The target is a DUF6881 domain-containing protein from Flavobacterium, possibly one domain of a longer chain. The site combines strands rich in aromatic and aliphatic side chains with neighbouring loops and a helical stretch that carry acidic residues. The binder is a nanobody of 121 residues, numbered sequentially rather than by an antibody scheme.

Target sequence: MKYYKINWTHEFIEEPFLVFIEINENGFEEKKIEFYKDSVIKIASNDFERETFLNPDKFYIEDYNYQSYKERISAVEISKIYFNMEWEKAIHMQCTNMPL

Starting binder: QVQLVESGGGLVQAGGSLRLSCAASGFTSGIRDTHWYRQAPGKEREWVAAIELASGSRHYADSVKGRFTISRDNAKNTVYLQMNSLKPEDTAVYYCNVLEYQRGGLPKNYWGQGTQVTVSA

In silico complex, binder last:
């Protein structure tokens, strides 16, 4: 397993600005956390997809290091511990932020 | 399937001109811009220019503004980069690029194979 943090600087309204991803040995997404403006968080795993989905294509880190006139994406590899901390926080926020 | 094929690179004297082409196929509604990037040996890849497909608005890096012009032929699904007043520092592999935006999630990135531009002093 490999773990990545992806920052996406942009002015779009409906796209995430921060993404955490767990990637398996075959290069596919296993878990994903997406952070949106206005404190919206979307999560996906092989067991469930809540408002987002796992990308079926292979992950290539080189696809997430560029900038243009309107946006910048950068990706860094992170530790399993850091990813799991963010994952547990996202799961707990989904439980505590659910409407009645 | 999105496919991008660059052509028109070559060797040119400083002060000369070249026209690059990016032939595209398989575009979806999630693709809004076509970009040119370049990468010189030992340097990071650098954004050069873009054209917005719907509005036709054009954008340039400061280093090429006034010398390069991006344009599009909708009938041929082809984007051009007209490069005038070329300098040795313009020497690089030039890449055509599109991003496919999706509702939610990260954009999908598509690159051509690149075309070499060499500007001799």
């Amino acid at each position: 397993m490999k773990y990545y943090k992806i920052n996406w600087t942009h002015e779009f309204i409906e796209e995430p600005f921060l993404v955490f991803i767990e990637i398996n040995e075959n290069g596919f997404e296993e878990k994903k956390i997406e952070f949106y403006k206005d404190s919206v968080i979307k999560i996906a795993s092989n067991d469930f997809e809540r408002e987002t989905f796992l990308n079926p294509d292979k992950f290539y880190i080189e696809d997430y290091n560029y900038q243009s006139y309107k946006e910048r994406i950068s990706a860094v590899e992170i530790s399993k511990i850091y990813f799991n901390m963010e994952w547990e926080k996202a799961i707990h926020m989904q439980c505590t932020n659910m409407p009645l | 399937q999105v496919q991008l094929v660059e052509s028109g690179g070559g060797l040119v004297q400083a002060g000369g001109s070249l026209r690059l082409s990016c032939a595209a196929s398989g575009f979806t509604s999630g693709i809004r811009d076509t970009h040119w990037y370049r990468q010189a040996p030992g340097k990071e890849r650098e954004w050069v220019a873009a054209i917005e497909l719907a509005s036709g608005s054009r954008h340039y890096a400061d280093s090429v503004k006034g010398r390069f012009t991006i344009s599009r032929d909708n009938a041929k699904n082809t984007v051009y980069l007209q490069m005038n007043s070329l300098k040795p520092e313009d020497t690089a592999v030039y890449y055509c690029n599109v991003l496919e935006y999706q509702r939610g999630g990260l954009p999908k990135n598509y690159w051509g194979q690149g075309t070499q531009v060499t500007v001799s002093a």

Every structure and binding effect here is a computed estimate, and none has been measured. Initially, the binder's CDR1, CDR2 and framework gather around target Tyr66 and Tyr69, while CDR3 reaches toward target Trp8 and Tyr64. Each variant is built on, and compared with, the best design so far, called the incumbent.

In silico, D33E+L99W should leave affinity about the same, so the incumbent stays. In CDR1, Glu33 keeps the aspartate's hydrogen bond to target Tyr69 and salt bridge with Lys70, and adds packing on Tyr69. In CDR3, Trp99 touches target Tyr66, as leucine did, and also Glu71. Both larger side chains seem to fit without net benefit.

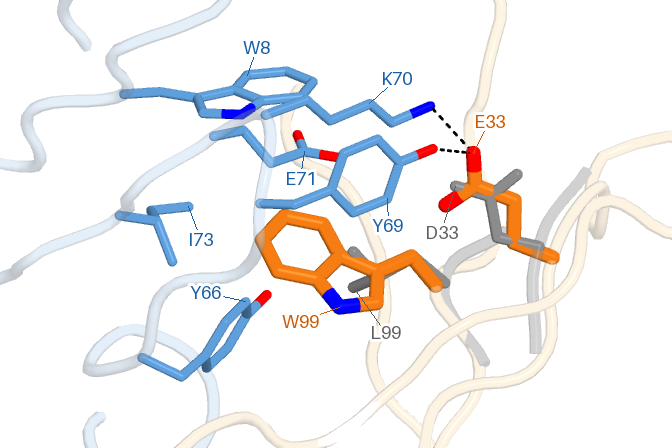
D33E+L99W near target Tyr66, Tyr69, Lys70 and Glu71, with old side chains in gray, new ones in orange and target residues in blue. These views use one predicted model apiece and draw its polar contacts as dashes; some don't hold up in repeat predictions, and the text doesn't count them.

Once Y101V+L106M is in CDR3, predicted affinity is much lower. Binder Tyr101 had packed on target Trp8, Phe12 and Glu71 and hydrogen-bonded to Glu71; valine makes no lasting contact. Met106 retains leucine's contacts with target Ile6, Val19 and Tyr64 and adds Trp8 and Ile73, but the pose shifts. Losing the aromatic ring is a plausible cause, though the substitutions are not separated.

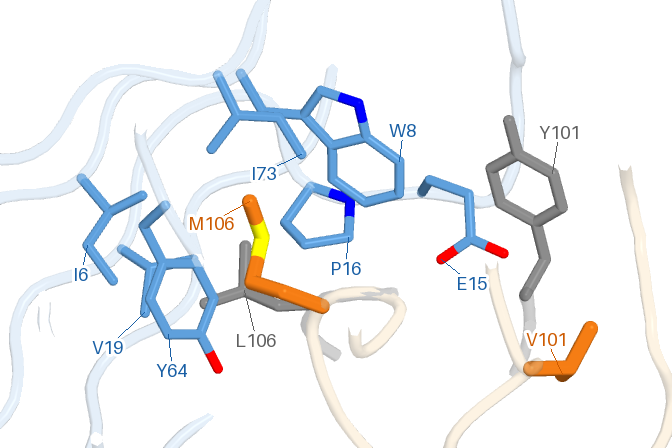
Y101V+L106M with target Ile6, Trp8, Val19, Tyr64 and Ile73.

Scoring L106I suggests poorer binding. Isoleucine also extends the contacts to target Trp8 and Ile73, yet binder Tyr101 loses its packing on Trp8 and Phe12 and its bond to Glu71. Branching close to the backbone may reposition the loop, so that extra contacts here cost better ones nearby.

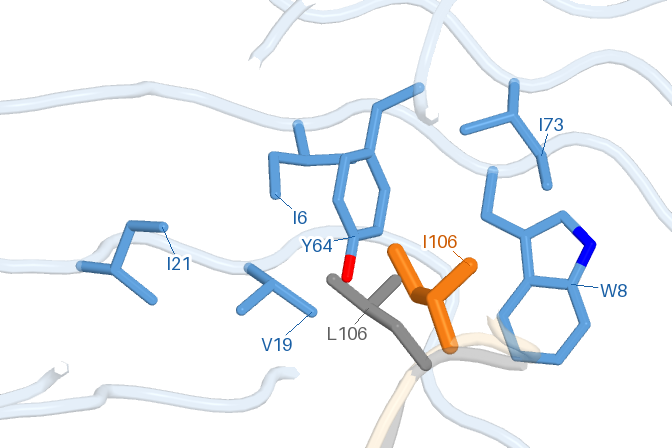
L106I among target Ile6, Trp8, Val19, Tyr64 and Ile73.

If G104Q were made in CDR3, binding would probably be badly compromised. Glycine and glutamine both merely graze target Glu14, Glu15 and Tyr36, so the contacts do not explain the loss.

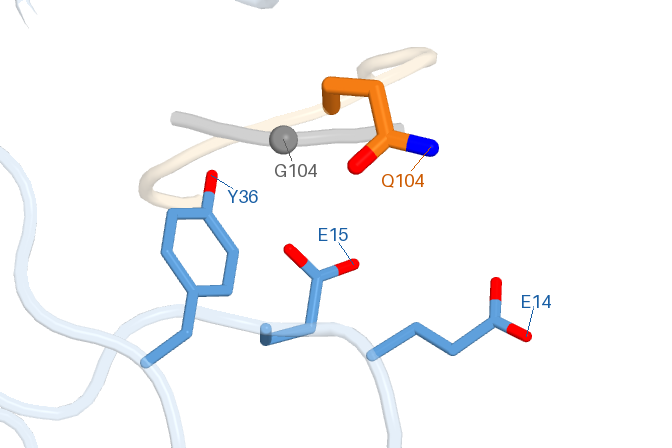
G104Q beside target Glu14, Glu15 and Tyr36.

In silico, D33E+A50V should lower affinity sharply. The complex can no longer be modelled reliably, leaving no new contacts to interpret. Since Glu33 was tolerated alongside Trp99, suspicion falls on valine in CDR2, which may crowd target Tyr69 where the small Ala50 had rested against it.

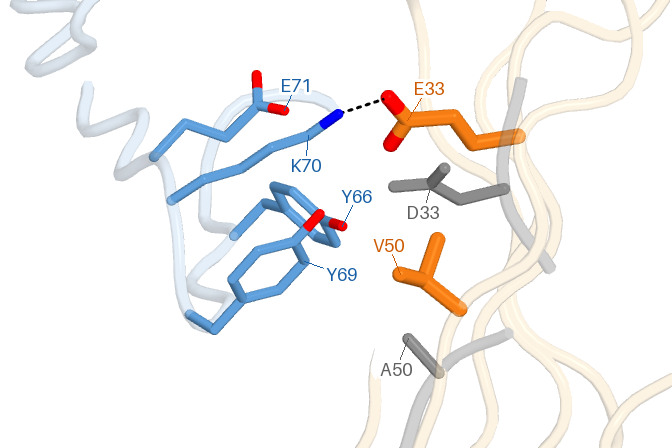
D33E+A50V with target Tyr66, Tyr69, Lys70 and Glu71.

With Q102R+G104L in CDR3, affinity is expected to be higher, and this variant becomes the incumbent. Both positions had been only marginally in contact. Now Arg102 forms a salt bridge with target Asp57, while Leu104 packs on target Phe53 and bonds through its backbone to target Lys32. Binder Arg103 also pairs with target Glu14, although Gly105 loses its bond to target Tyr36. Charge pairing and nonpolar packing could both contribute.

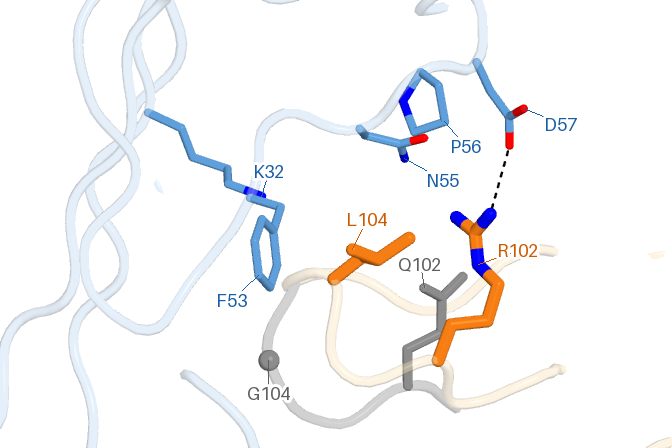
Q102R+G104L near target Lys32, Phe53 and Asp57, with the old binder laid onto the new pose.

Scoring R32E suggests essentially unchanged binding, and it is not kept. In CDR1, binder Arg32 had only brushed target Phe12 and Glu15, whereas glutamate forms a salt bridge with target Lys70. An exposed ion pair competes with water, which may be why it adds so little.

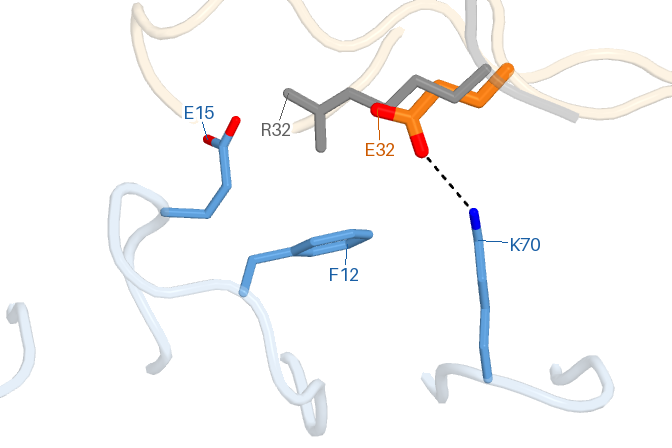
R32E near target Phe12, Glu15 and Lys70.

If R103G were made, binding would probably be improved, and it joins the incumbent. This CDR3 substitution gives up arginine's packing and salt bridge with target Glu14, and glycine makes no persistent contact. Binder Arg102, however, gains a hydrogen bond to target Asn55. Glycine may let the loop settle more comfortably, which could be worth more than the ion pair.

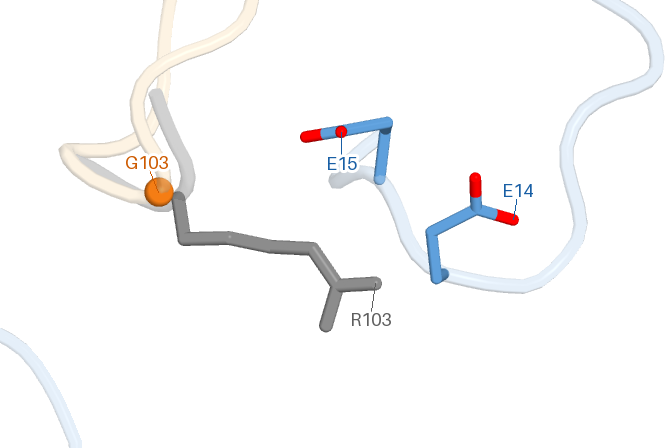
R103G beside target Glu14 and Glu15.

In silico, D33F+G105T should greatly reduce affinity, and no trustworthy binding pose emerges. Phenylalanine cannot reproduce binder Asp33's polar bonds to target Tyr69 and Lys70. Threonine constrains the CDR3 backbone where Gly105 had bonded to target Glu34. Either could be responsible.

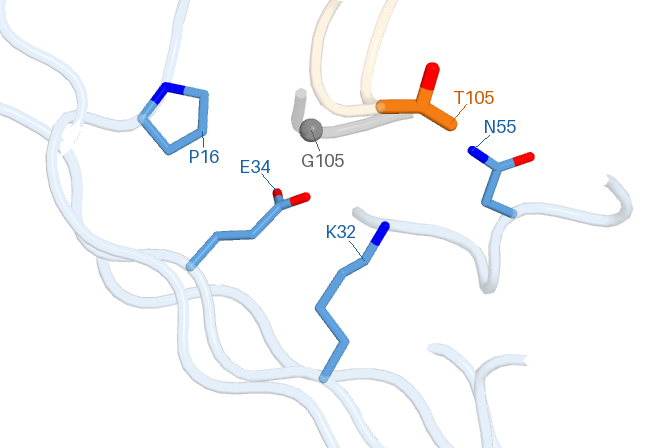
G105T near target Pro16, Lys32, Glu34 and Asn55.

Once L104G+N109F is in CDR3, predicted affinity is higher, making this the new incumbent. Asn109 had bonded to the backbone of target Asp63 and touched Tyr66; phenylalanine lies against Asp63, Tyr64, Tyr66 and Ile73, a largely nonpolar surface that suits a ring. Restoring Gly104 trades a backbone bond to target Lys32 for one to Glu15, which binder Gly103 now also engages. Framework Glu44 and Arg45 gain bonds to target Asn65. The credit belongs to the pair.

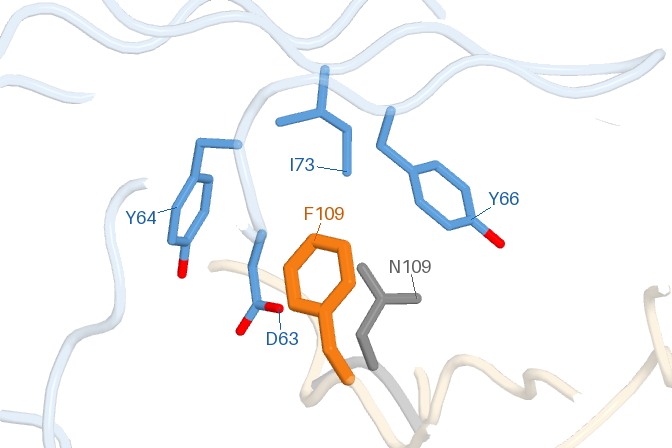
N109F against target Asp63, Tyr64, Tyr66 and Ile73.

Scoring Y101K suggests far poorer binding. Lysine keeps none of tyrosine's contacts with target Trp8, Phe12 and Glu71, even though its charge might have complemented the glutamate. Binder Asp33 also lets go of target Tyr69. This single substitution supports the inference that ring and hydroxyl anchor the loop.

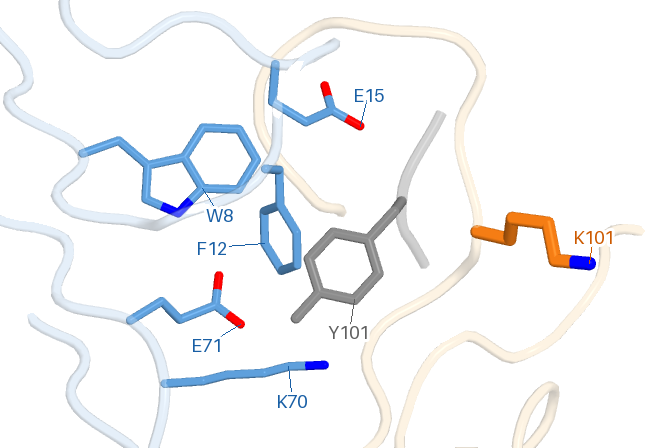
Y101K near target Trp8, Phe12 and Glu71.

If G103R+G105Y were made, binding would probably be severely weakened. The two binder glycines had made backbone bonds to target Glu15 and Tyr36, respectively. Arg103 now scarcely reaches target Phe53, and Tyr105 packs on Phe53, Asn55 and Pro56. Bulk seems to redirect the loop, and binder Asp33 again loses target Tyr69.

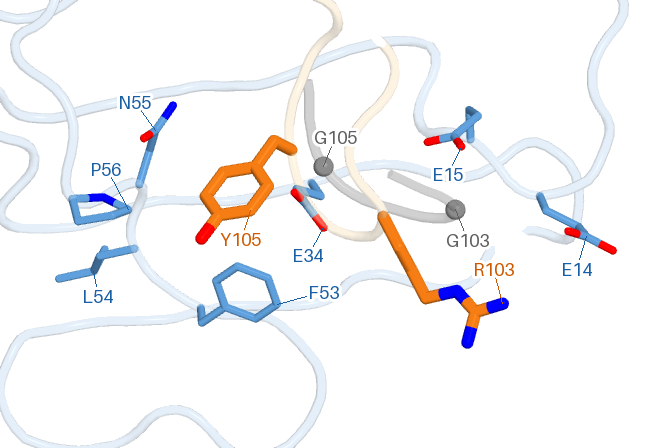
G103R+G105Y with target Glu15, Phe53, Asn55 and Pro56.

In silico, N97D+P107L in CDR3 should lower affinity. Asp97 preserves asparagine's hydrogen bond and packing with target Tyr66. Leu107 keeps proline's contact with target Trp8, loses Ile73 and adds a backbone bond to Asn55. Binder Gly103 and Gly104 release target Glu15, hinting that proline had shaped the loop, although the new charge may also matter.

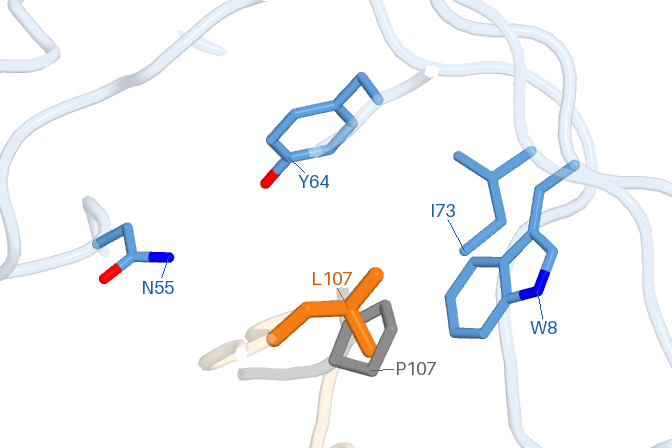
P107L near target Trp8, Asn55 and Ile73.

With R32W+G105D in the sequence, affinity is expected to drop. Binder Arg32, which in this incumbent pairs with target Glu14, becomes a tryptophan with no stable partner. Asp105 replaces glycine's backbone bond to target Tyr36 with a salt bridge to target Lys32 and a hydrogen bond to Asn55. It also sits near target Glu29 and Glu34, where repulsion may offset those gains.

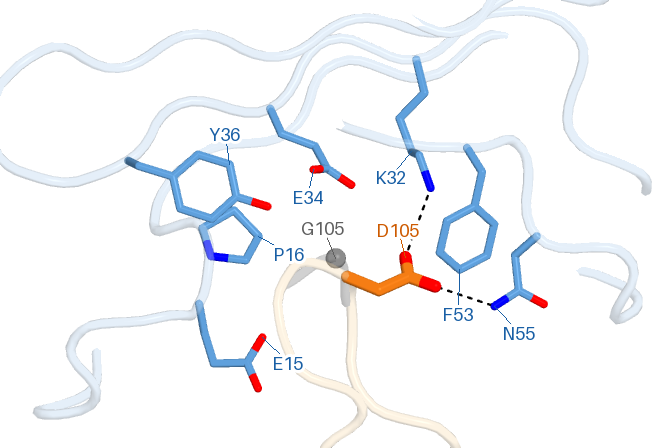
G105D among target Lys32, Glu34, Tyr36 and Asn55.

Scoring R32Y+F109L suggests much poorer binding. Binder Tyr32 forfeits the salt bridge with target Glu14 and finds no replacement. Leu109 still touches target Asp63 and Tyr66 but misses Tyr64 and Ile73, and framework bonds to Asn65 and Asp63 disappear. Because R32E was tolerated on an earlier incumbent, the missing phenylalanine ring looks the likelier cause, without being isolated.

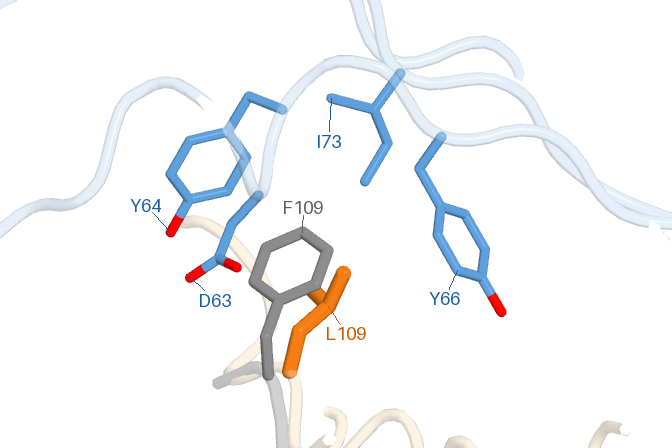
F109L beside target Asp63, Tyr64, Tyr66 and Ile73.

If P107M were made, binding would probably be compromised. Methionine keeps proline's packing on target Trp8 and Ile73 and adds a backbone bond to Asn55. Yet, as with Leu107, binder Gly103 and Gly104 release target Glu15, and framework Tyr37 loses its hydrogen bond to target Tyr66. Proline's value therefore seems to lie in restraining the backbone.

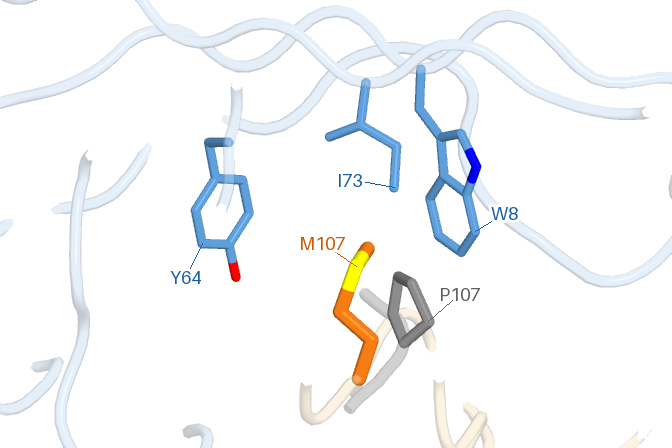
P107M near target Trp8, Tyr64 and Ile73.

In silico, A50F should lower affinity substantially. Phenylalanine touches target Lys70 as well as alanine's partner Tyr69, but binder Asp33 loses its hydrogen bond and packing with Tyr69. Together with the Val50 variant, this suggests there is little spare room around that tyrosine.

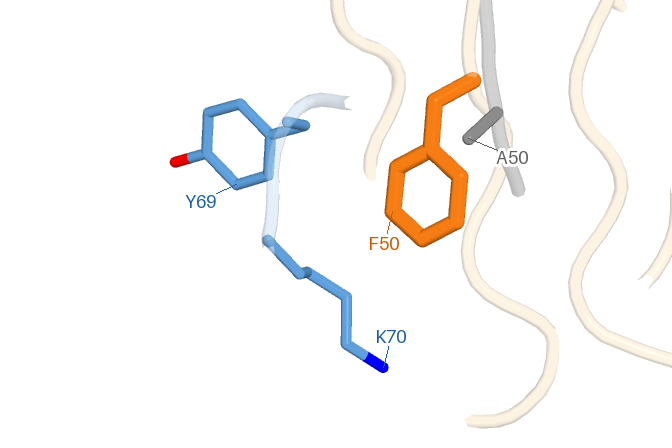
A50F against target Tyr69 and Lys70.

Once L99W+F109V is in the sequence, predicted affinity is lower. Trp99 leaves leucine's partner, target Tyr66, for Trp8, Glu71 and Ile73. Val109 retains only target Asp63 from phenylalanine's contacts, and the framework bonds to target Asn65 vanish. Tryptophan was tolerated earlier alongside Glu33, so the likely reading is that it cannot make up for shrinking position 109.

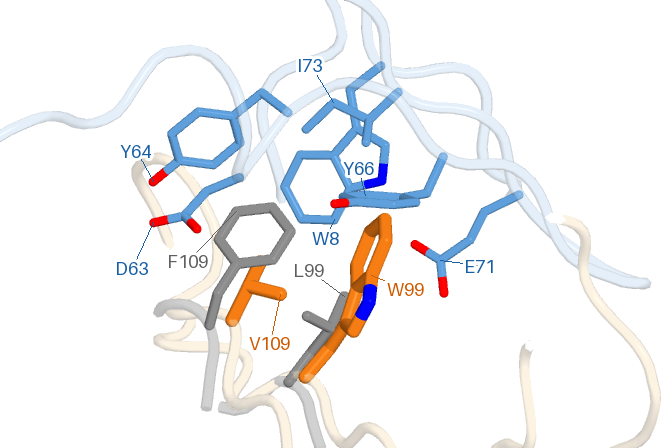
L99W+F109V with target Trp8, Asp63, Tyr64, Tyr66, Glu71 and Ile73.

The best design overall is the incumbent reached with L104G+N109F. Position 104 having returned to glycine, it differs from the start by Q102R+R103G+N109F. It is predicted to bind far better than the starting binder, with a confidently modelled interface.

Final binder: QVQLVESGGGLVQAGGSLRLSCAASGFTSGIRDTHWYRQAPGKEREWVAAIELASGSRHYADSVKGRFTISRDNAKNTVYLQMNSLKPEDTAVYYCNVLEYRGGGLPKFYWGQGTQVTVSA

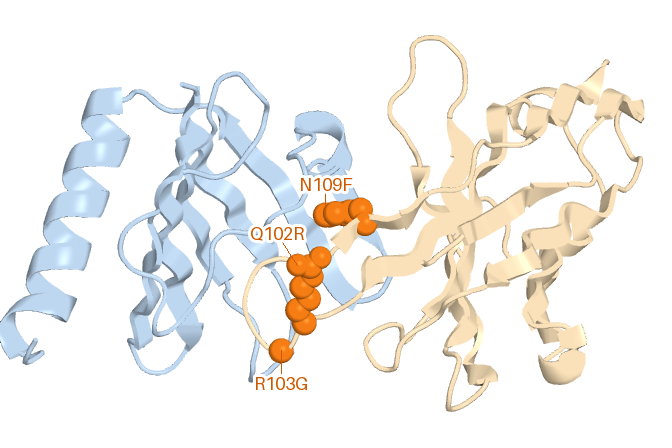
The whole final complex, with the target in pale blue, the binder in pale orange and the side chains that differ from the start as orange spheres.

The predictions favor a binder that covers this target's aromatic residues with closely fitting side chains. In CDR3, they favor tyrosine at 101 against target Trp8, Phe12 and Glu71, leucine at 106 against Ile6, Val19 and Tyr64, and proline at 107 against Trp8 and Ile73. Phenylalanine at 109 appears to suit target Tyr64, Tyr66 and Ile73, though it was only changed alongside other positions. Around target Tyr69, they favor a small binder residue at 50 and an acidic one at 33, which also pairs with target Lys70. Binder Tyr37, Asn97 and Leu99 hold target Tyr66.

At the edge of the site, the favored design pairs binder Arg102 and Lys108 with target Asp57, and uses glycines at 103 to 105 to bring its backbone to target Glu15 and Tyr36. Position 104 is less clear-cut, since glutamine fared badly while leucine appeared in an improved variant. The predictions argue against bulk at binder position 50, replacing Tyr101 or Pro107, isoleucine at 106, smaller aliphatic residues at 109, and probably any side chain at 105. They also caution against adding contacts for their own sake, because several variants gain new ones while disturbing those already in place.